The target is a response regulator from Streptomyces.

Target sequence: MTAPLVPPAVPGGPLRVLICDDNTMLRTALGDVIEAQPDLVLAGSAADAAEAIRLATVERPHVVVLDVRFPGGGPYTAEQILRAVPGARVLAFSAYGDQGPRSEMAAVGVAGYLVKGITNAQLLAEVRALGAQAFRAT

Starting binder sequence: MSEEERRRLEEFGAKARRYARMLADELDRLREKNGGGPFTEEERREIMYALEYQLENLREFLER

This is the structural model for those sequences.
């Protein structure tokens, strides 16, 4: 085999992922991580709250990977996205693991919280886990 | 060298050059923002995390 075995795409099409981070290097690298996966697709990327909310509303992603210190406010952005797209799942992605930012994001309904510096595999596992819960009918 | 190997090398080189340009651009932006002064601790951490993901992506590409 000249190519590695990859997991098949989930039924109903690939998981749609929105990346929200004002760091252009990181945002692009994370987009590449998503797009390298046959079961995932990058629905868009955003550098601030207004762009993120607009893209989430239009693209209706399964999972939103959201920087906690995102311009316009991470908790505000998560709250607005979940109001506009209740079926979406927000995954907080933070350079800080302290309890304050974590509790604040949990209070607005984010589904998961990861600290930057984890491996691609660890990020993808959580994205897939949350994506499986997105838009579930019951 | 097979055609597939040539394509993989070209793809790797293109990705590596894109990442290098982005790093150079970000460093230029931060130097301008900081007036030639040192990066803040937060800026350093964000660059380091971004580089780690870029390097992991490139490593995985080479291992294919």
């Amino acid at each position: 085999m000249t190519a590695p075995l990859v997991p098949p795409a989930v039924p109903g099409g690939p998981l749609r992922v929105l990346i929200c981070d004002d760091n252009t290097m990181l945002r692009t690298a994370l987009g590449d991580v998503i797009e390298a996966q046959p079961d995932l697709v990058l629905a868009g990327s955003a550098a601030d709250a207004a762009e993120a909310i607009r893209l989430a509303t239009v693209e209706r992603p399964h999972v939103v990977v959201l920087d906690v210190r995102f311009p316009g406010g991470g908790p505000y952005t998560a709250e607005q996205i979940l109001r506009a797209v209740p079926g979406a799942r927000v995954l907080a992605f933070s350079a800080y693991g302290d309890q304050g930012p974590r509790s604040e994001m949990a209070a607005v309904g984010v589904a998961g919280y990861l600290v930057k510096g984890i491996t691609n595999a660890q990020l993808l596992a959580e994205v897939r886990a949350l994506g499986a819960q997105a838009f579930r009918a019951t | 060298m097979s055609e597939e190997e040539r394509r993989r090398l070209e793809e790797f080189g293109a990705k590596a050059r894109r990442y290098a340009r982005m790093l150079a651009d970000e460093l230029d932006r931060l130097r301008e923002k900081n007036g030639g002064g040192p990066f803040t601790e937060e800026e350093r951490r964000e660059i380091m995390y971004a580089l780690e993901y870029q390097l992991e992506n490139l490593r995985e590409f080479l291992e294919r």

All structures and binding effects here are computed predictions, not experimental measurements.

## Mutant 1

The binder takes two swaps, Leu51 to Ser and Glu56 to Leu, and its predicted affinity is far lower than that of the starting design, which remains the running best. Leu51 rests against target Met25, which serine only grazes. Glu56 hydrogen-bonds to the backbone of target Asn120, something a leucine side chain cannot do. The two losses cannot be weighed separately here.

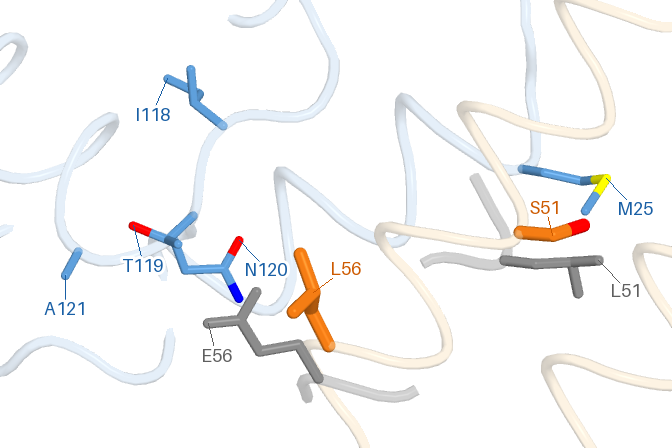
Glu56 to Leu and Leu51 to Ser, old side chains gray and new orange, with target Met25, Ile118, Thr119 and Asn120 in blue. Throughout, dashed lines are the polar contacts of just the one model drawn; the discussion ignores those that don't recur across predictions.

## Mutant 2

With Glu46 to Ala, Leu51 to Ala and Gln54 to Glu, the mutant is expected to bind much worse. Alanine cannot keep Glu46's salt bridge to target Lys116, and offers target Met25 less surface than Leu51 does. No reliable bound structure emerges, so the new contacts are unknown.

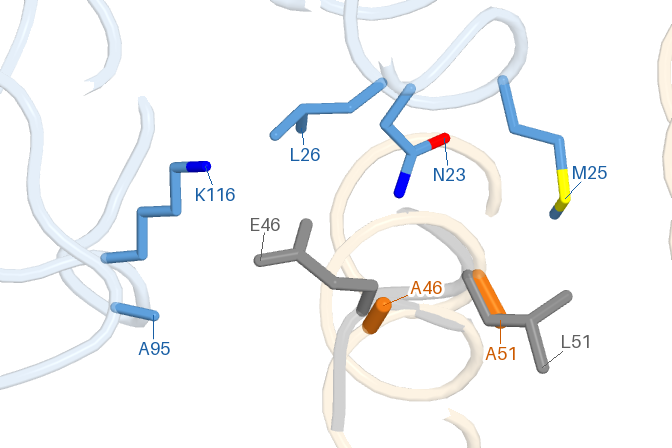
Glu46 to Ala and Leu51 to Ala, with target Asn23, Met25 and Lys116.

## Mutant 3

Swapping Glu26 to Asp and Ala50 to Lys gives a binder predicted to associate far less readily. Both new residues keep the contact with target Met25 and reach target Asn23, but binder Glu46 loses its backbone hydrogen bond to that asparagine. Placing a charged lysine against the target's nonpolar Met25 and Leu26 may be costly.

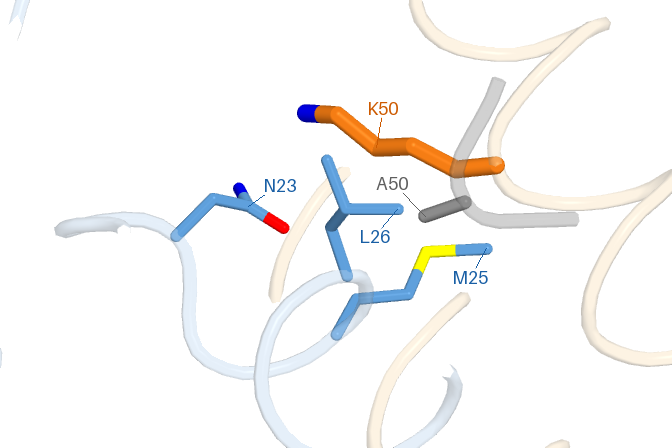
Ala50 to Lys, with target Asn23, Met25 and Leu26.

## Mutant 4

Lys15 to Leu and Glu46 to Asn together seem to help predicted binding, and both enter the running best. The salt bridges to target Asp32 and Lys116 disappear, although Asn46 keeps the backbone hydrogen bond to target Asn23 and binder Tyr19 now leans on target Asp32. The contacts do not clearly explain the gain, but exposed salt bridges often contribute little because water competes for the charges.

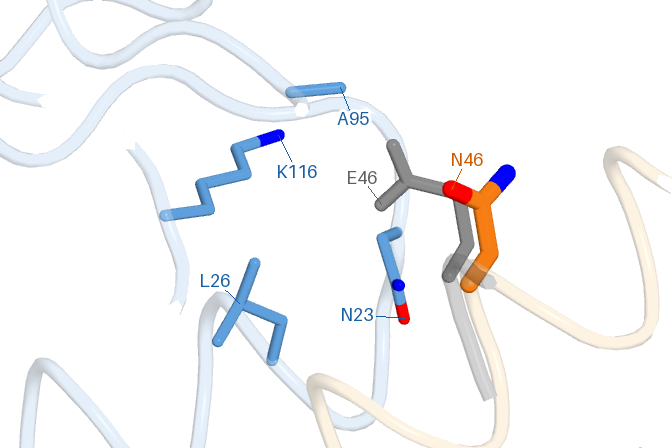
Glu46 to Asn, with target Asn23, Leu26, Ala95 and Lys116.

## Mutant 5

After Met22 to Val, Tyr49 to Ile and Tyr53 to Gln, modelled affinity is higher, and all three swaps are carried forward. Val22 keeps target Met25 while letting go of Thr24 and Thr28. Ile49 gives up a hydrogen bond to the target backbone but reaches target Leu26. Gln53 trades backbone bonds at target Gly117 and Ile118 for a bond to Asn120, and lies against target Leu26, Ala29 and Leu30. The smaller side chains may collectively fit the target helix better.

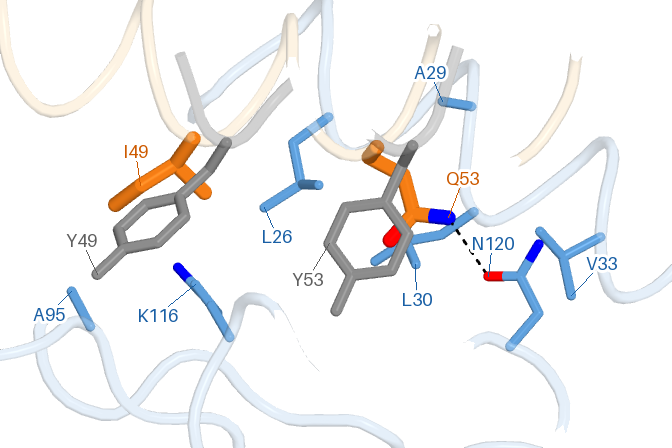
Tyr53 to Gln and Tyr49 to Ile, with target Leu26, Ala29, Leu30, Lys116 and Asn120.

## Mutant 6

The mutant with Tyr19 to Lys, Gln54 to Ala and Asn57 to Trp is predicted to bind far worse, and cannot be placed with confidence. In the running best, Tyr19 hydrogen-bonds to target Asp32, while Asn57 links the target's Ala29 backbone and Asn120. A bulky tryptophan probably cannot reproduce that small amide's bridge.

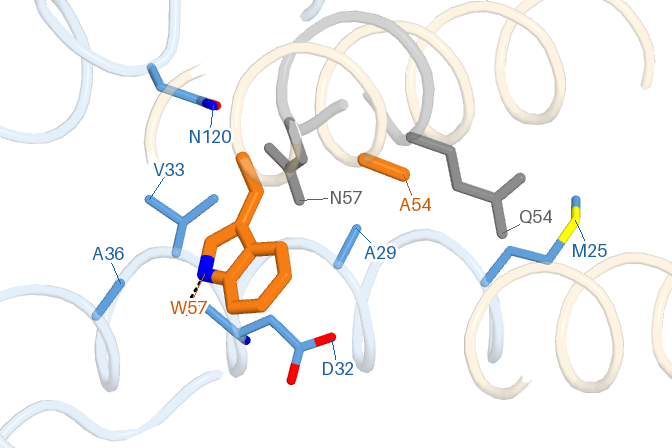
Asn57 to Trp and Gln54 to Ala, with target Met25, Ala29, Asp32 and Asn120.

## Mutant 7

With Arg18 to Ala and Glu26 to Ile, the modelled binder associates much less readily. Arg18 forms a salt bridge with target Asp32, whereas alanine makes no lasting contact. Ile26 still touches target Met25, as glutamate does. The missing bridge is the visible loss, though removing the charge at binder position 26 may also matter.

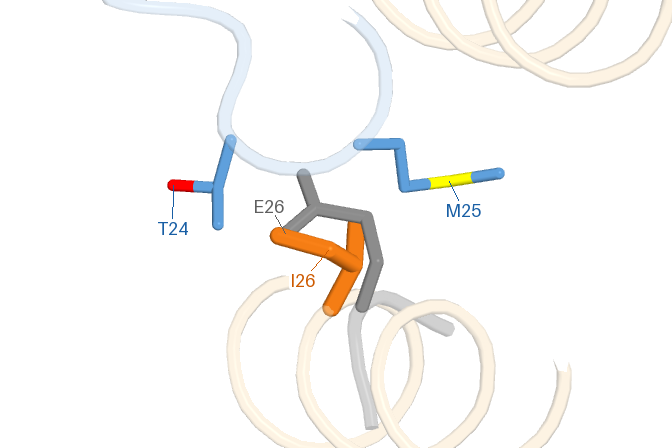
Glu26 to Ile, with target Thr24 and Met25.

## Mutant 8

Leu23 to Arg with Glu56 to Leu hurts predicted binding badly. The binder docks differently: Arg23 pairs with target Asp22 in place of leucine's contact with target Met25, and Leu56 loses the hold on target Asn120. A new salt bridge need not help when the whole interface rearranges.

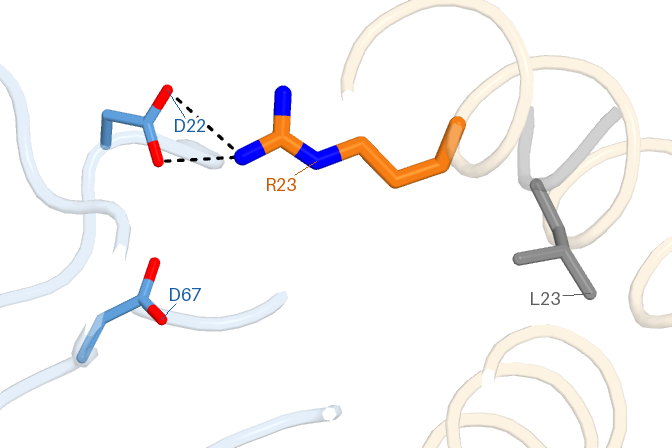
Leu23 to Arg, with the old binder laid onto the new pose, beside target Asp22 and Asp67.

## Mutant 9

For Glu26 to Tyr, Ile49 to Glu and Asn57 to Met, computed affinity is far lower, and the binding geometry is uncertain. Judging from the old contacts, Glu49 would bring a charge against target Leu26 and Ala95, and Met57 could not replace asparagine's hydrogen bonds.

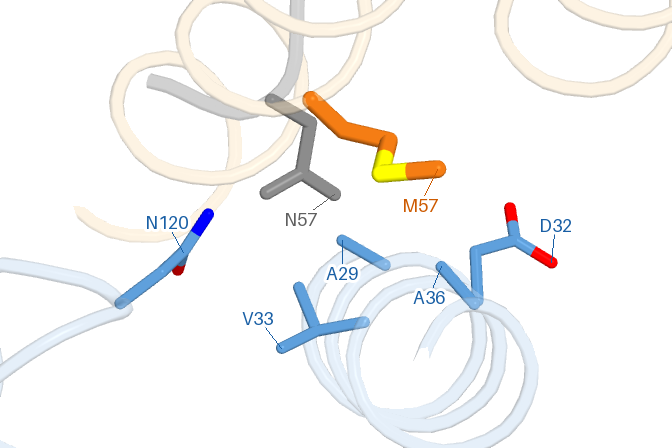
Asn57 to Met, with target Ala29, Val33 and Asn120.

## Mutant 10

Carrying Asn46 to Tyr, Gln53 to Lys and Asn57 to Ser, the mutant is expected to bind much worse. No dependable complex is found. Binder Gln53 and Asn57 both hydrogen-bond to target Asn120 while contacting target Ala29, so replacing both amides plausibly undoes a central attachment.

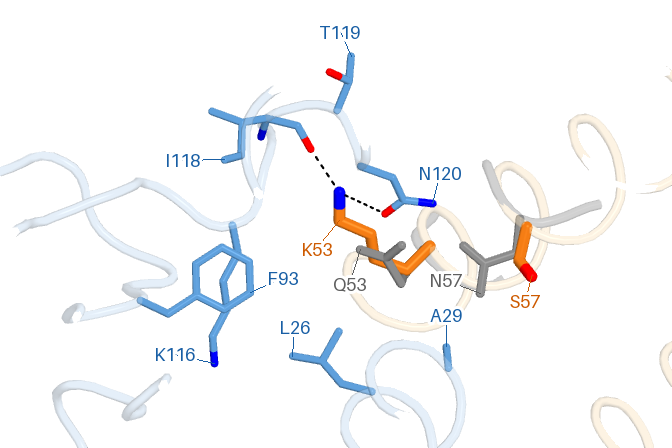
Gln53 to Lys and Asn57 to Ser, with target Leu26, Ala29 and Asn120.

## Mutant 11

Glu56 to Arg and Glu60 to Asp give a binder predicted to associate more readily, and it becomes the running best. Where Glu56 engages only target Asn120, Arg56 lies along target Gly117 through Asn120 and hydrogen-bonds to the backbone of Gly117 and Ile118. Arginine is long and rich in hydrogen-bond donors, which likely suits exposed loop carbonyls. The shorter Asp60 retains the bond to target Asn120.

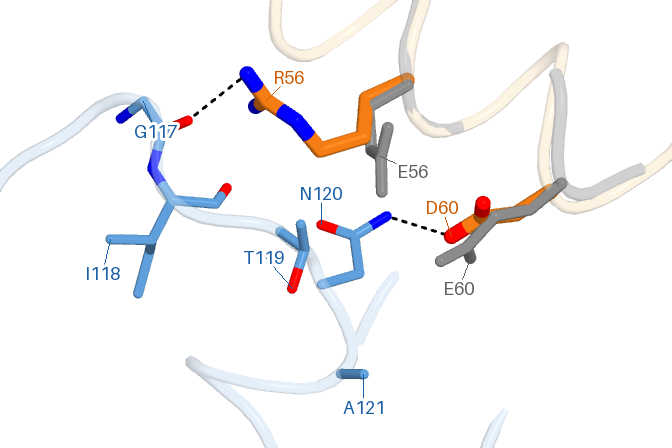
Glu56 to Arg and Glu60 to Asp, with target Gly117 through Ala121.

## Mutant 12

Leu51 to Ala with Asp60 to Ser seems to hurt modelled binding, so neither is kept. Ala51 scarcely reaches target Met25, and Ser60 loses the hydrogen bond to target Asn120. Serine may simply be too short for that partner, though either swap could contribute.

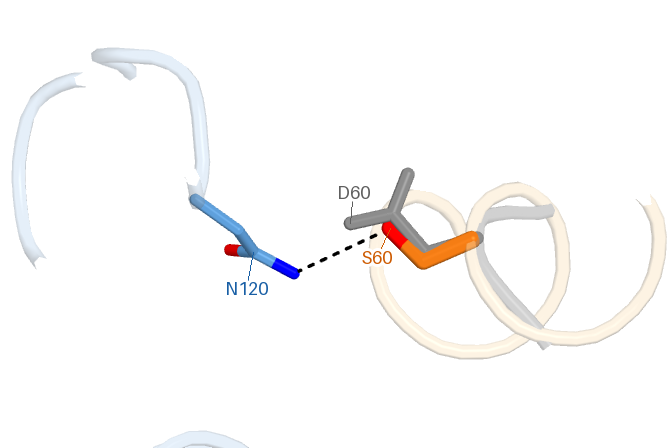
Asp60 to Ser, with target Asn120.

## Mutant 13

With Ala50 to Phe and Gln54 to Met, predicted affinity is about the same, and the running best stands. Phe50 meets target Met25 and Ala29 instead of Met25 and Leu26, while Met54 loses glutamine's faint contacts. Binder Tyr19 and Asn46 gain packing, but binder Leu23 and Leu51 leave target Met25 and Arg56 loses its bond to target Gly117. Gains and losses may cancel.

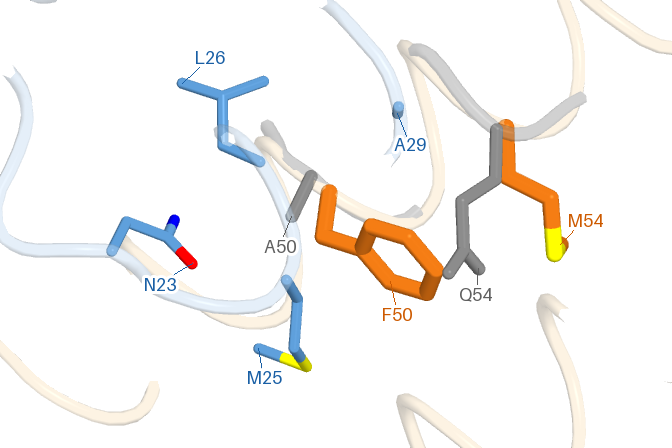
Ala50 to Phe and Gln54 to Met, with target Met25, Leu26 and Ala29.

## Mutant 14

The mutant with Leu15 to Tyr, Glu26 to Arg and Arg56 to Gly is computed to bind far worse, with no trustworthy placement. Glycine has no side chain to replace Arg56 along the target loop, and it tends to destabilize helices. The charge reversal beside target Met25 could add to the cost.

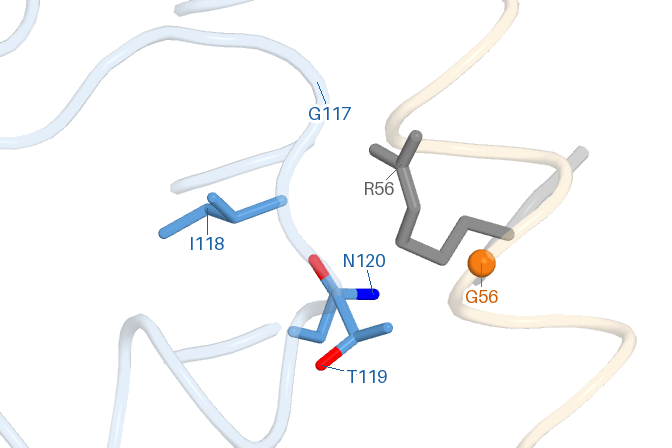
Arg56 to Gly, with target Gly117 through Asn120.

## Mutant 15

After Arg18 to Lys, Arg21 to Glu and Ala50 to Phe, the binder is expected to associate much less readily. Lys18 preserves the salt bridge to target Asp32, Phe50 keeps target Met25 and Leu26, and position 21 stays out of the interface. Yet the binder shifts, its Tyr19 leaving target Asp32 and its Leu23 leaving target Met25. Binder Glu42 also approaches target Asp22, where like charges probably repel.

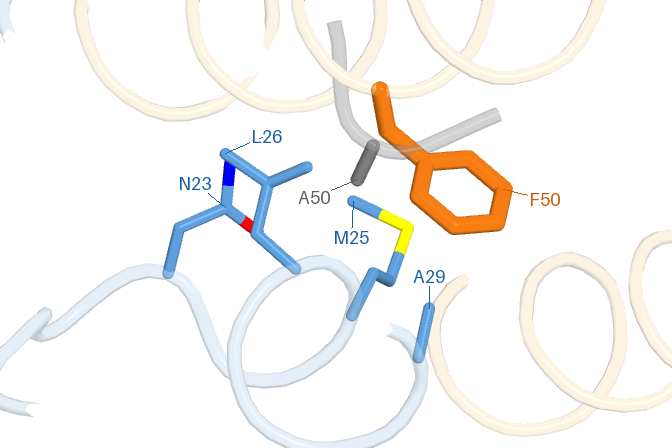
Ala50 to Phe, with target Asn23, Met25, Leu26 and Ala29.

## Mutant 16

Leu23 to Lys, Leu51 to Gln and Gln54 to His together seem not to matter for predicted binding, and are not adopted. Lys23 still rests on target Met25, presumably through its hydrocarbon stem, and His54 only brushes target Ala29. Gln51 gives up target Met25, suggesting that this leucine contact is dispensable here.

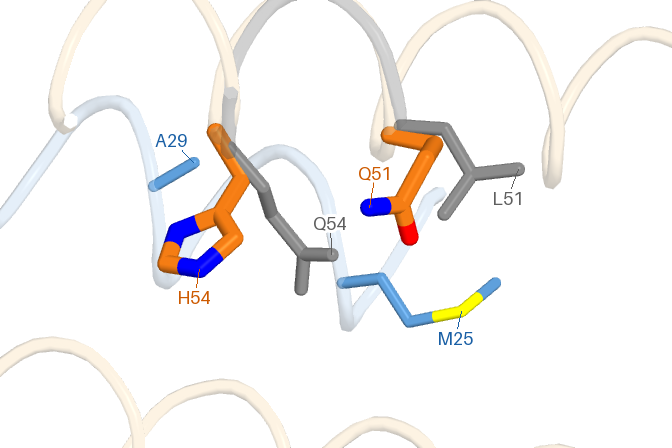
Gln54 to His and Leu51 to Gln, with target Met25 and Ala29.

## Mutant 17

For Asn46 to Gln with Ala50 to Phe, modelled affinity is lower. Gln46 adds a hydrogen bond and packing at target Asn23, but Phe50 exchanges target Leu26 for Ala29. The losses at target Met25 and Gly117 seen in mutant 13 recur, hinting that the large ring displaces its neighbors.

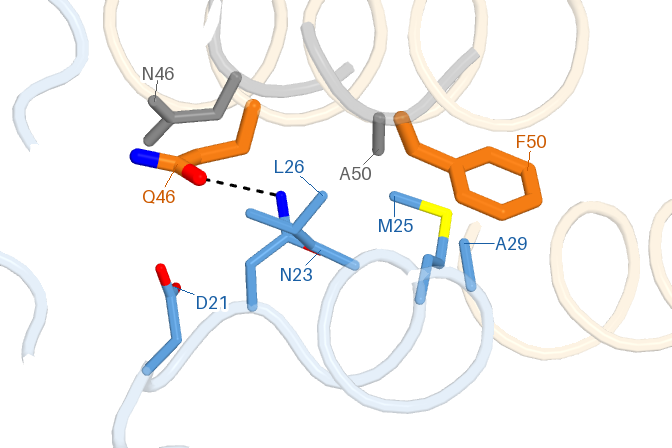
Ala50 to Phe and Asn46 to Gln, with target Asn23, Met25, Leu26 and Ala29.

## Mutant 18

With Leu23 to Ile, Arg56 to Glu and Arg64 to Tyr, the mutant is predicted to bind worse. Ile23 maintains contact with target Met25, and Tyr64 loses only a glancing touch on target Ala36. Glu56 holds target Asn120 alone, so losing arginine's broader grip on the loop is the likeliest explanation.

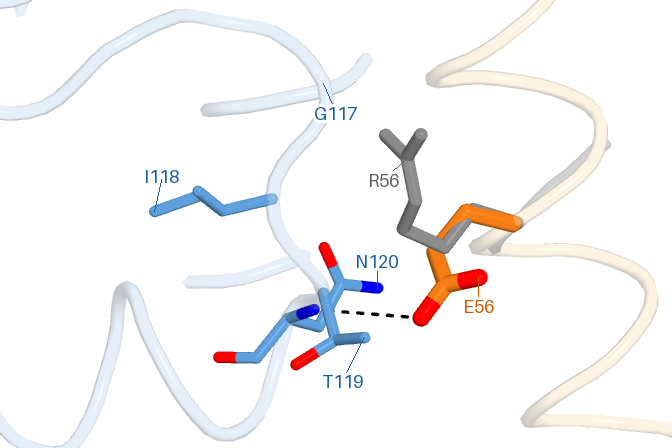
Arg56 to Glu, with target Gly117 through Asn120.

## What the target wants

The overall best is mutant 11, predicted to bind far better than the start, with a confidently modelled interface. It carries Lys15 to Leu, Met22 to Val, Glu46 to Asn, Tyr49 to Ile, Tyr53 to Gln, Glu56 to Arg and Glu60 to Asp.

Final binder sequence: MSEEERRRLEEFGALARRYARVLADELDRLREKNGGGPFTEEERRNIMIALEQQLRNLRDFLER

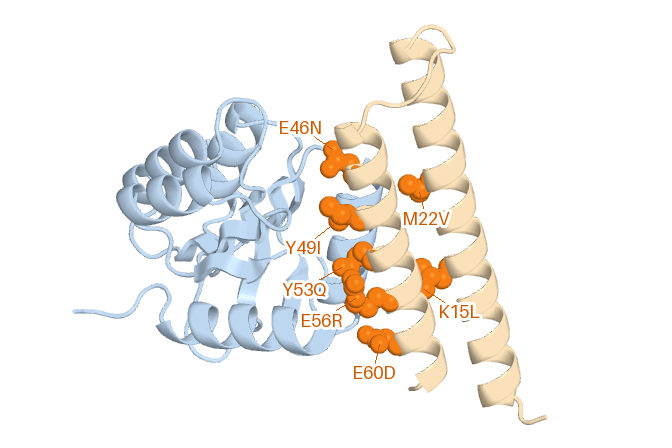
The final complex, target pale blue and binder pale orange, with side chains that differ from the start as orange spheres.

Every mutant combines swaps, so preferences at single positions are inferences. The predictions favor covering target Met25 and Leu26 with compact nonpolar side chains: binder Val22, Ile49 and Ala50. Binder Leu23 and Leu51 add to this patch but tolerate some change. Around it, the favored binder keeps Glu26 against target Met25, Asn46 at target Asn23, and Arg18 and Tyr19 on target Asp32.

Along target Gly117 to Asn120, the predictions favor hydrogen bonding: amides at binder positions 53 and 57, arginine at 56 and aspartate at 60. They disfavor combinations that replace binder Asn57 or Glu26, put leucine or glycine at 56, or bring a charge into 49 or 50. A bulky ring at 50 brings no predicted gain in any combination tried.